# Mutating an antibody against an Rv2175c winged helix-turn-helix protein

## The starting design

The starting design is an antibody Fv directed at the DNA-binding protein Rv2175c wHTH domain-containing protein from Actinomycetes. All structures and changes in binding described here come from computer prediction, with nothing measured at the bench.

Target sequence: MSETTGQVRFLRVAAVATRIGASESKVRIMIRKKLIAAERDGERGMYLVPETECDRYLADRRARSAA

Starting antibody: VH: QVQLPESGPRLVKPSETLSLTCSVSGESIDSDDFIWTWIRQHPGKGLEWIGNIDYDGNTQYSPSLKTRLTISIDTSKNQFYLRLNSATAADTAVYYCARLNPYEIGPRGSSTRLDVWGQGTTVTVSS VL: DIVMTQSPLSLPVTPGEPASISCRSSQSLLNSNGNTILDWYLQKPGQSPQLLIYLVSNRFSGVPDRFSGSGSGTYFTLKISRVEAEDVGVYYCMQTSPDTDTFGQGTKVEIK

A model of the two together, with the target as the first chain:
């Protein structure tokens, strides 16, 4: 499921995990380490990650591999 | 005010499981504010990161240890744990628990740092 | 894996003189959001490590202003403008990334 706000889609953790090739557990701890930006309604609410944030993460990972 | 004492057996026999407890006082670990960390330091050597755990039990493990490593958390006891199976003499070290503090510094910045450390406990793996 | 390499490994100093420690990473630590998570820790003799500098250049609470951090990309520096006797110990840089957290091997600062 995604939300569109001015052409920005939001992904739940399962979709993030698939897109970046990581486990859901790894995605959650990366969010908590503030390495991936996410929105959340309260401490125990579901995470919503902008699709553009996933693209930024993937670009950073690619750049680190090329260096 | 926040304290992270480490505890557990100080002598472990080879092939047995090394087990340690970090007892957090002065704040609750049942929160997404912090991440809880194990670090060790071999005799005369530098610091080695072991792994992280959050309040939901999500973990990150050092690649060199992950096949033998389990980190777990019990928020009702305000504790988190280290288990390292099949111990060898190479696991002899001072073991620290620490608090990893993630923090957003604005729309484009974040910080993640170990701002509170336990006092350390020495574990010797020997016959 | 990101390897963190410190130089020098041993740094004898005279009190009152400046000291400089470098840390190199095997990959750039600059994220596309402009963020670089590189921290410095000091372990004084017989003590647990303590945080000195976070996010390259920010002093942690209670850290004297004679400590400063700088750098970008793959090269980072911790400077002590005027070394005091209480500054002896082992200094570590540390990076945080999605897969691992990694310490440098340490720089031992001691009075000569």
């Amino acid at each position: 499921m995604s939300e569109t706000t001015g052409q920005v889609r939001f992904l739940r953790v399962a979709a993030v995990a698939t897109r970046i090739g990581a486990s859901e557990s790894k995605v959650r701890i990366m969010i908590r380490k503030k390495l991936i930006a996410a929105e959340r309604d309260g401490e125990r609410g579901m995470y919503l990650v902008p699709e553009t944030e996933c693209d930024r993460y993937l670009a950073d990972r690619r750049a680190r591999s090329a260096a | 005010q926040v304290q992270l004492p480490e505890s557990g057996p100080r002598l472990v026999k080879p092939s047995e499981t090394l087990s340690l407890t970090c007892s957090v006082s002065g704040e609750s670990i049942d929160s997404d504010d912090f991440i809880w960390t194990w670090i060790r330091q071999h005799p005369g050597k530098g610091l080695e990161w072991i792994g992280n755990i959050d309040y939901d039990g999500n973990t990150q493990y050092s690649p060199s240890l992950k096949t033998r490593l389990t980190i777990s958390i019990d928020t009702s006891k305000n504790q988190f744990y280290l288990r390292l199976n099949s111990a060898t003499a190479a696991d002899t070290a001072v073991y620290y628990c620490a608090r990893l503090n993630p923090y957003e510094i604005g729309p484009r910045g974040s910080s993640t740092r170990l701002d509170v450390w336990g006092q350390g406990t020495t574990v010797t793996v020997s016959s | 894996d990101i390897v963190m390499t410190q130089s020098p490994l041993s740094l004898p100093v005279t009190p009152g003189e400046p000291a400089s420690i470098s840390c190199r990473s095997s990959q750039s630590l600059l994220n596309s959001n402009g963020n670089t998570i590189l921290d410095w820790y000091l372990q004084k003799p017989g003590q647990s490590p303590q945080l000195l500098i976070y996010l390259v250049s920010n002093r942690f609470s209670g850290v004297p202003d004679r400590f400063s951090g700088s750098g970008s990309g793959t090269y980072f520096t911790l400077k002590i403008s005027r070394v005091e006797a209480e500054d002896v110990g082992v200094y570590y840089c540390m990076q945080t990334s999605p897969d691992t957290d990694t310490f440098g091997q340490g720089t031992k600062v001691e009075i000569k």

Numbering is sequential along each chain, and antibody residues are labelled heavy or light.

The Fv sits over a strongly basic surface. Target R32 and K33 lie at the end of a helix, just before the loop carrying K34 and L35. Heavy D54 and D56 form salt bridges with target R32, while heavy Y55 rests against it. Target K33 pairs with light D101 and takes hydrogen bonds from heavy Q60 and the backbone of light S97. Farther out, heavy D30, heavy D32 and light D99 pair with target R44, R40 and K26, respectively.

Each mutant is compared with the current lead, which at first is this design.

## Heavy D54W and light I37A

This pair is predicted to impair binding. Heavy D54, in CDR-H2, offers target R32 a negative charge that tryptophan cannot supply, while light I37 only grazes target L35. The lost salt bridge is a plausible cause, but the mutant cannot be placed reliably on the target.

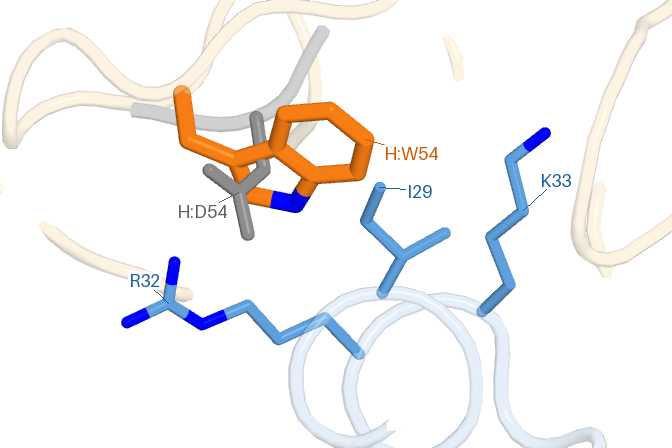
Heavy D54W near target I29, R32 and K33, with the old side chain gray, the new one orange and target residues blue. Dashes in these pictures mark polar contacts in a single prediction; the text counts only contacts that most of the models share.

## Heavy D54H, N58L, P102R and E104Y

Predicted affinity falls with these mutations, and the binding geometry becomes uncertain. They remove the acid at heavy 54 and the side chain that lets heavy N58 hydrogen-bond to target S25. In CDR-H3, they put arginine beside target R32, K33 and K34 and remove another acid. A more positive antibody probably suits this basic patch poorly.

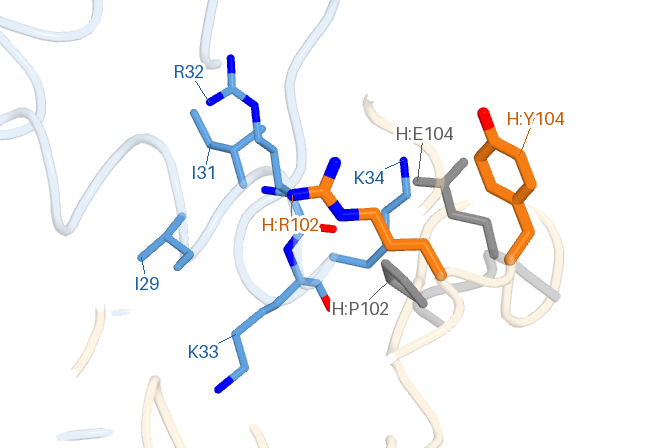
Heavy P102R and E104Y, overlaid on the earlier design's pose, with target I29, I31, R32, K33 and K34.

## Heavy N58D and P102Y

The double mutant ranks worse. Heavy N58 lies against target S25 and R28, where an acid might seem welcome, but aspartate lacks asparagine's hydrogen-bond donor. Tyrosine adds bulk where heavy P102 meets target R32 through K34. With no dependable model of the complex, neither mutation can be singled out.

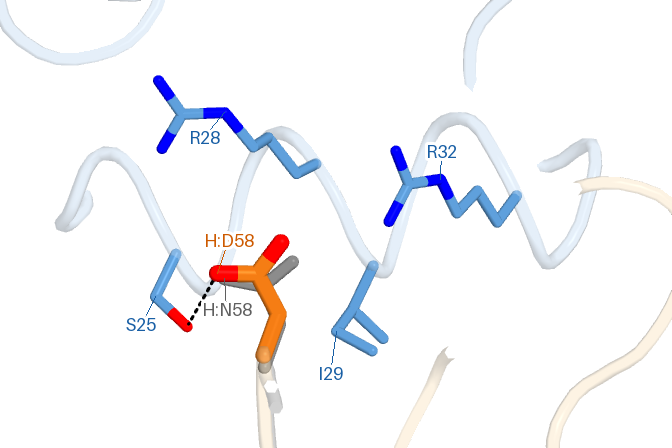
Heavy N58D beside target S25, R28, I29 and R32.

## Heavy I35V

Heavy I35V leaves predicted binding essentially unchanged, and the current lead stays. In CDR-H1, isoleucine touches target I29, R32 and K33. The shorter valine loses the first contact but keeps the other two, and heavy D32 gains contact with target R32. The position appears to tolerate a smaller hydrophobic side chain.

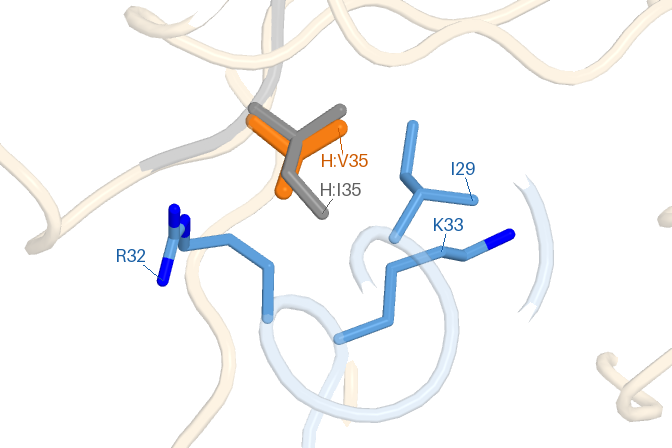
Heavy I35V with target I29, R32 and K33.

## Heavy I35L, L100D and P102Y with light N31H

This combination is computed to be unfavorable. Heavy I35, L100 and P102 all provide nonpolar contact to target K33, and light N31 hydrogen-bonds to target R64. Aspartate at heavy 100 might be costly to bury beside the lysine's hydrocarbon stem, but the mutant's placement is too uncertain to test that idea.

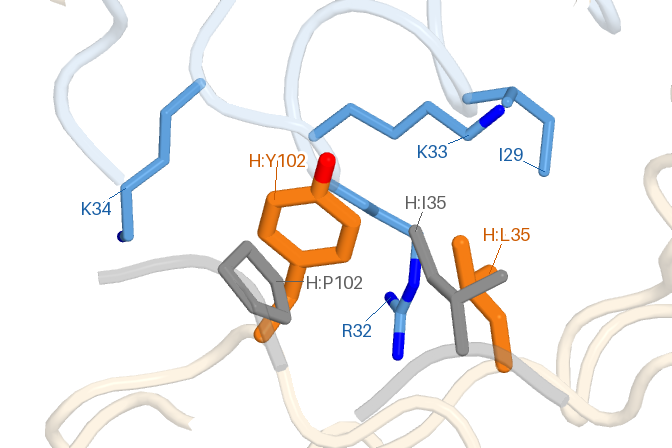
Heavy P102Y and I35L near target I29, R32, K33 and K34.

## Heavy D30Q, I35K and N52D with light D101Q

Predicted affinity falls sharply, and no trustworthy complex emerges. The glutamines remove the acids that pair with target R44 and K33, and lysine at heavy 35 brings positive charge toward target R32 and K33. A new acid at heavy 52, on the fringe of target I29 and K33, apparently cannot compensate.

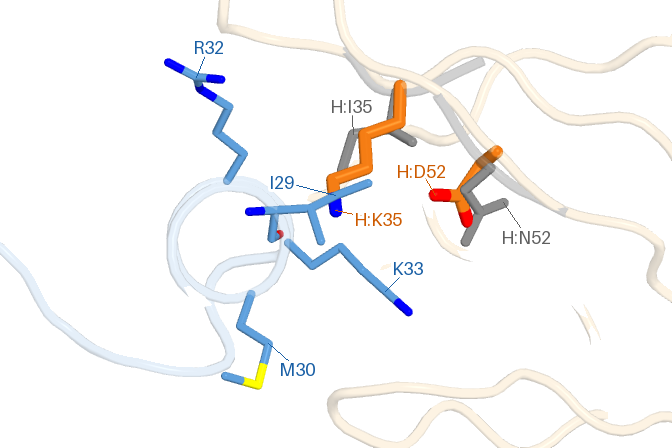
Heavy I35K and N52D, superimposed on the earlier design's pose, with target I29, M30, R32 and K33.

## Heavy D56N and N58R

The mutant scores far below the current lead. Asparagine keeps the shape of heavy D56 but not the charge that pairs with target R32. Arginine at heavy 58 replaces the hydrogen-bond partner of target S25 and may repel target R28. Both explanations are inferences, since the mutant's position is unresolved.

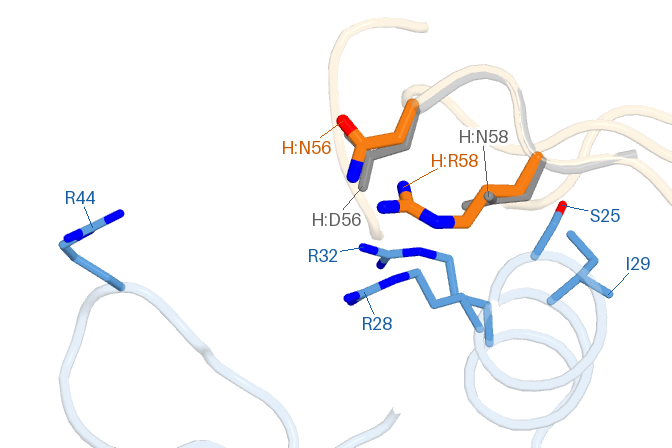
Heavy N58R and D56N with target S25, R28, I29, R32 and R44.

## Light T96I

Light T96I is predicted to improve binding and becomes the current lead. The CDR-L3 threonine only brushes target K33, whereas isoleucine brushes both K33 and L35. Heavy S110 also gains contact with target K34. The contact changes are small, but a nonpolar side chain plausibly suits the leucine and the lysine's stem better than a hydroxyl does.

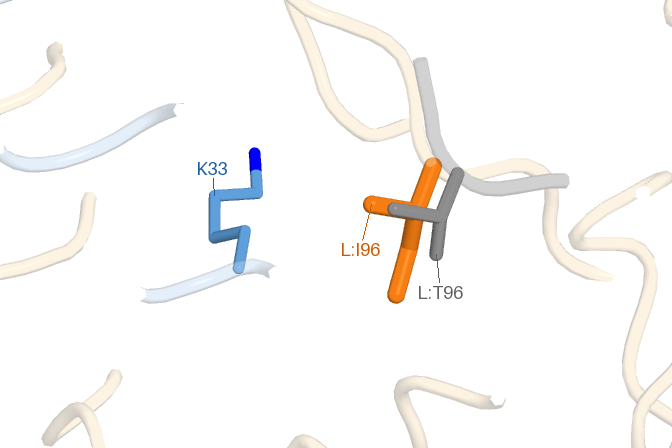
Light T96I next to target K33.

## Heavy I35L with light L29Y, N31G and V56L

Predicted affinity rises, and all four mutations join light T96I in the current lead. Heavy L35 reaches target I29 as well as R32 and K33, whereas isoleucine in the preceding lead touches only the last two. Light Y29 lies against target R64, which the leucine did not steadily reach. Aromatic rings are often good partners for arginine.

Light G31 gives up the hydrogen bond to target R64, while neighboring light S32 gains a backbone-to-backbone bond with target K34, perhaps because glycine lets CDR-L1 settle differently. Light 56 has no lasting contact as either residue. Elsewhere, heavy L100 and P102 loosen from target K33. The credit belongs to the set as a whole.

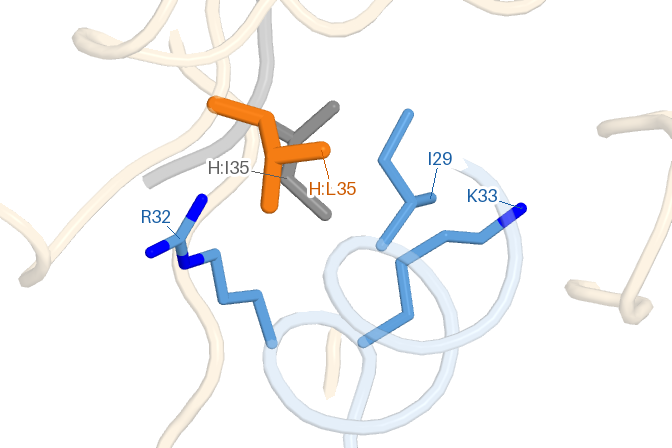
Heavy I35L against target I29, R32 and K33.

## Heavy Q60F and light S28G

These mutations rank worse than the current lead. Phenylalanine keeps heavy Q60's contact with target I29 but cannot hydrogen-bond to target K33. That lysine also loses its bond to light S97, though it gains one to heavy N52. Light 28 skims target R64 either way, so the disturbed lysine network is the likelier cause.

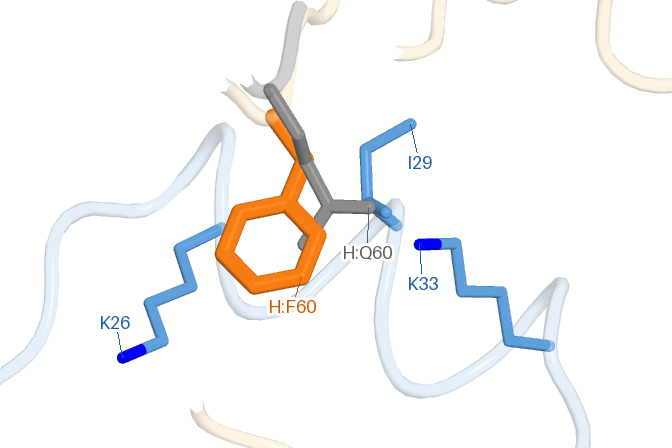
Heavy Q60F with target K26, I29 and K33.

## Heavy D30N and P102Y with light I37A and I96T

This set is computed to be strongly unfavorable, and the antibody shifts on the target. Heavy N30 loses the salt bridge and backbone hydrogen bond to target R44. Light A37 and the restored light T96 no longer touch target K33 or L35. Heavy 102 moves from target R32 and K34 to R44 and M46. Weakening anchors on both chains may be what lets the Fv slide.

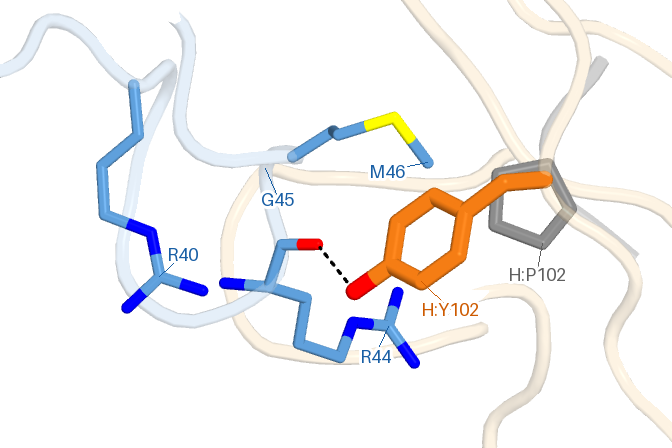
Heavy P102Y, with the old antibody laid onto the new pose, near target R40, R44, G45 and M46.

## Heavy S111D

Heavy S111D scores below the current lead. Both serine and aspartate make only glancing contact with target K34, and no salt bridge forms. The contacts do not explain the drop, but an added acid is evidently not enough by itself, even against a basic target.

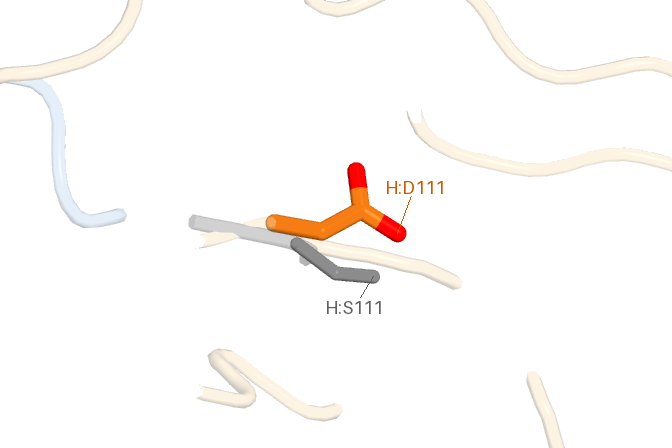
Heavy S111D, with no target residue close enough to be drawn.

## Heavy L35N

Predicted affinity drops steeply with this single mutation. Leucine fits against target I29, R32 and K33, whereas the similarly sized asparagine just grazes the last two. Heavy T112 also loses its hydrogen bond to the target K33 backbone. Since valine is tolerated earlier, polarity appears to matter more here than exact size.

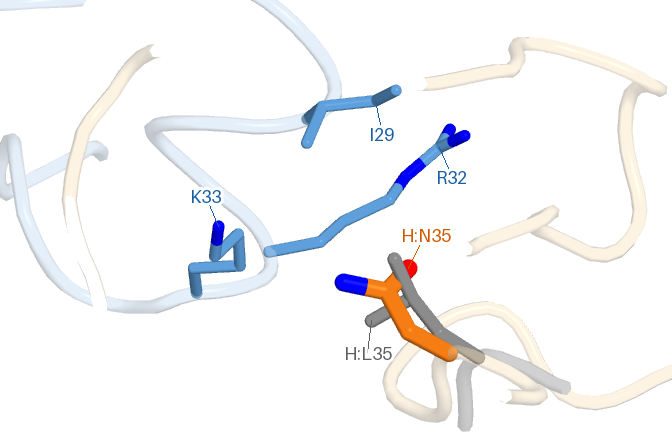
Heavy L35N beside target I29, R32 and K33.

## Heavy D56A and E104L

The pair is predicted to impair binding severely. In the current lead, heavy D56 forms a salt bridge with target R32 and heavy E104 with target K34. Neither nonpolar replacement keeps a steady contact. Losing both charge pairs probably outweighs a new hydrogen bond from the heavy D32 backbone to target R32.

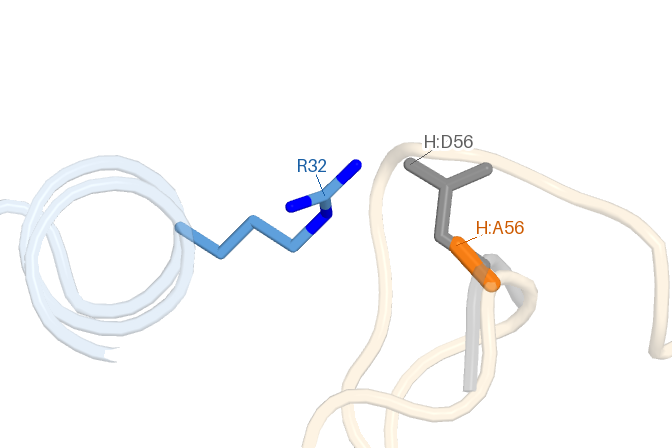
Heavy D56A near target R32.

## Heavy D30G and D56E with light I37L and P98L

This mutant ranks far worse and cannot be docked with confidence. Glycine removes the acid facing target R44, and glutamate lengthens the one facing target R32. The leucines reshape the nonpolar surface where light I37 borders target L35 and light P98 meets target M30 and L35. Any of these could contribute.

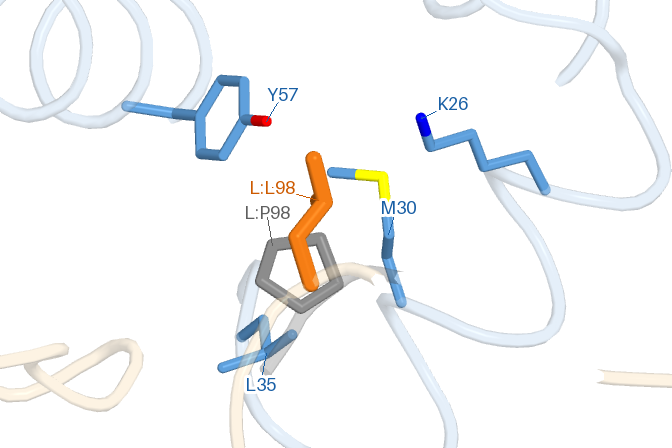
Light P98L with target K26, M30, L35 and Y57.

## Heavy Y55F, L100V and S111N with light S97I

Together these are computed to be highly unfavorable, leaving the binding mode unclear. Heavy Y55 lies against target R32 and R44, and phenylalanine drops its hydroxyl. Heavy L100 and S111 have only marginal contacts. Light S97 bonds to target K33 through its backbone, which a bulky isoleucine might displace, though the cause remains open.

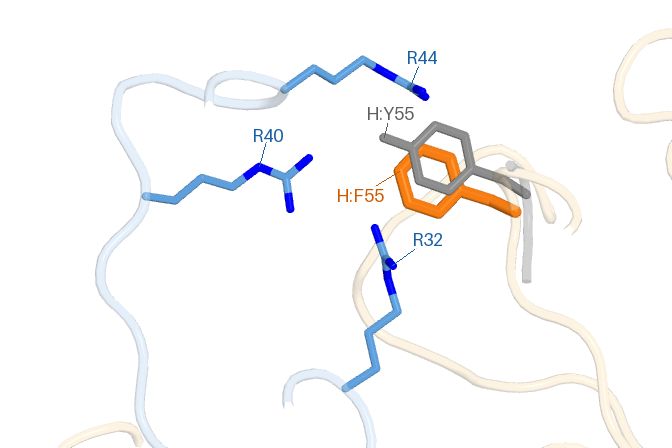
Heavy Y55F among target R32, R40 and R44.

## Heavy D54E and D56N

Predicted affinity falls with this pair. Heavy E54 preserves both the close contact and the salt bridge with target R32, but heavy N56 loses its hold on that arginine. The comparison suggests that target R32 is best served by two acids.

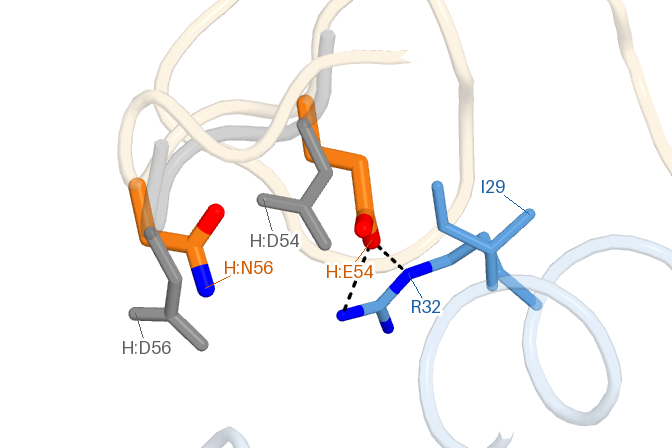
Heavy D54E and D56N with target I29 and R32.

## Heavy P102Y and I105R

This CDR-H3 pair scores above the current lead and is carried forward. Heavy Y102 contacts target R32 and K34 just as proline does, perhaps with more surface. Heavy 105 has no persistent target contact before or after, and heavy L35 loses touch with target R32, so the contacts do not readily explain the gain. Heavy P102Y also appears in three lower-ranking mutants, showing why a group's result cannot be assigned to each member.

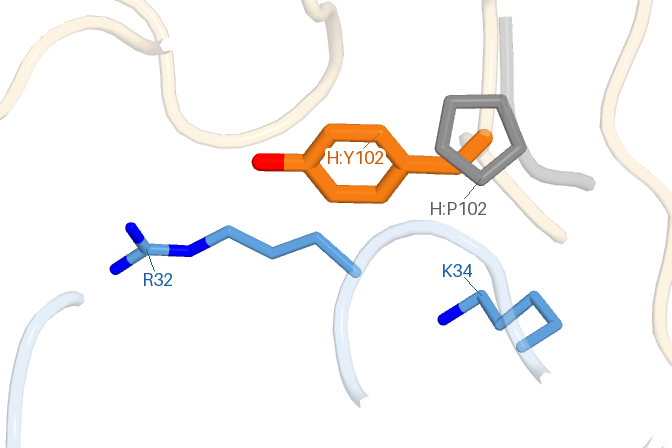
Heavy P102Y against target R32 and K34.

## The resulting design

The best design carries heavy I35L, P102Y and I105R with light L29Y, N31G, V56L and T96I. It ranks far better than the start in predicted binding, and its interface is modelled with confidence.

Final antibody: VH: QVQLPESGPRLVKPSETLSLTCSVSGESIDSDDFLWTWIRQHPGKGLEWIGNIDYDGNTQYSPSLKTRLTISIDTSKNQFYLRLNSATAADTAVYYCARLNYYERGPRGSSTRLDVWGQGTTVTVSS VL: DIVMTQSPLSLPVTPGEPASISCRSSQSYLGSNGNTILDWYLQKPGQSPQLLIYLLSNRFSGVPDRFSGSGSGTYFTLKISRVEAEDVGVYYCMQISPDTDTFGQGTKVEIK

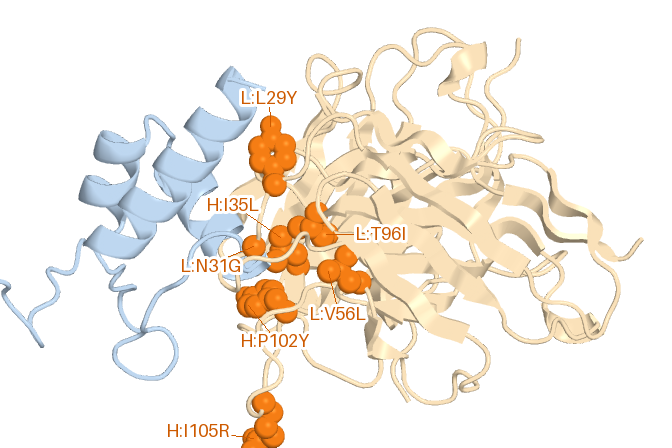
The whole final complex, with the target pale blue, the antibody pale orange and side chains that differ from the start as orange spheres.

## What this target wants from a binder

The predictions favor precisely placed acids: heavy D54 and D56 at target R32, light D101 at K33, heavy E104 at K34, and heavy D30, heavy D32 and light D99 at R44, R40 and K26. Hydrogen bonds from heavy Q60, heavy T112 and light S97 further secure target K33, while heavy N58 engages target S25.

Around those charges, the predictions favor aliphatic side chains at heavy 35 and light 96, with light I37 and P98 covering target L35. Tyrosines at heavy 55, heavy 102 and light 29 lie against basic side chains, although none is tested alone.

The changes to avoid are a polar residue at heavy 35, an acid at heavy 111, and combinations that strip salt bridges or push positive charge into the basic patch.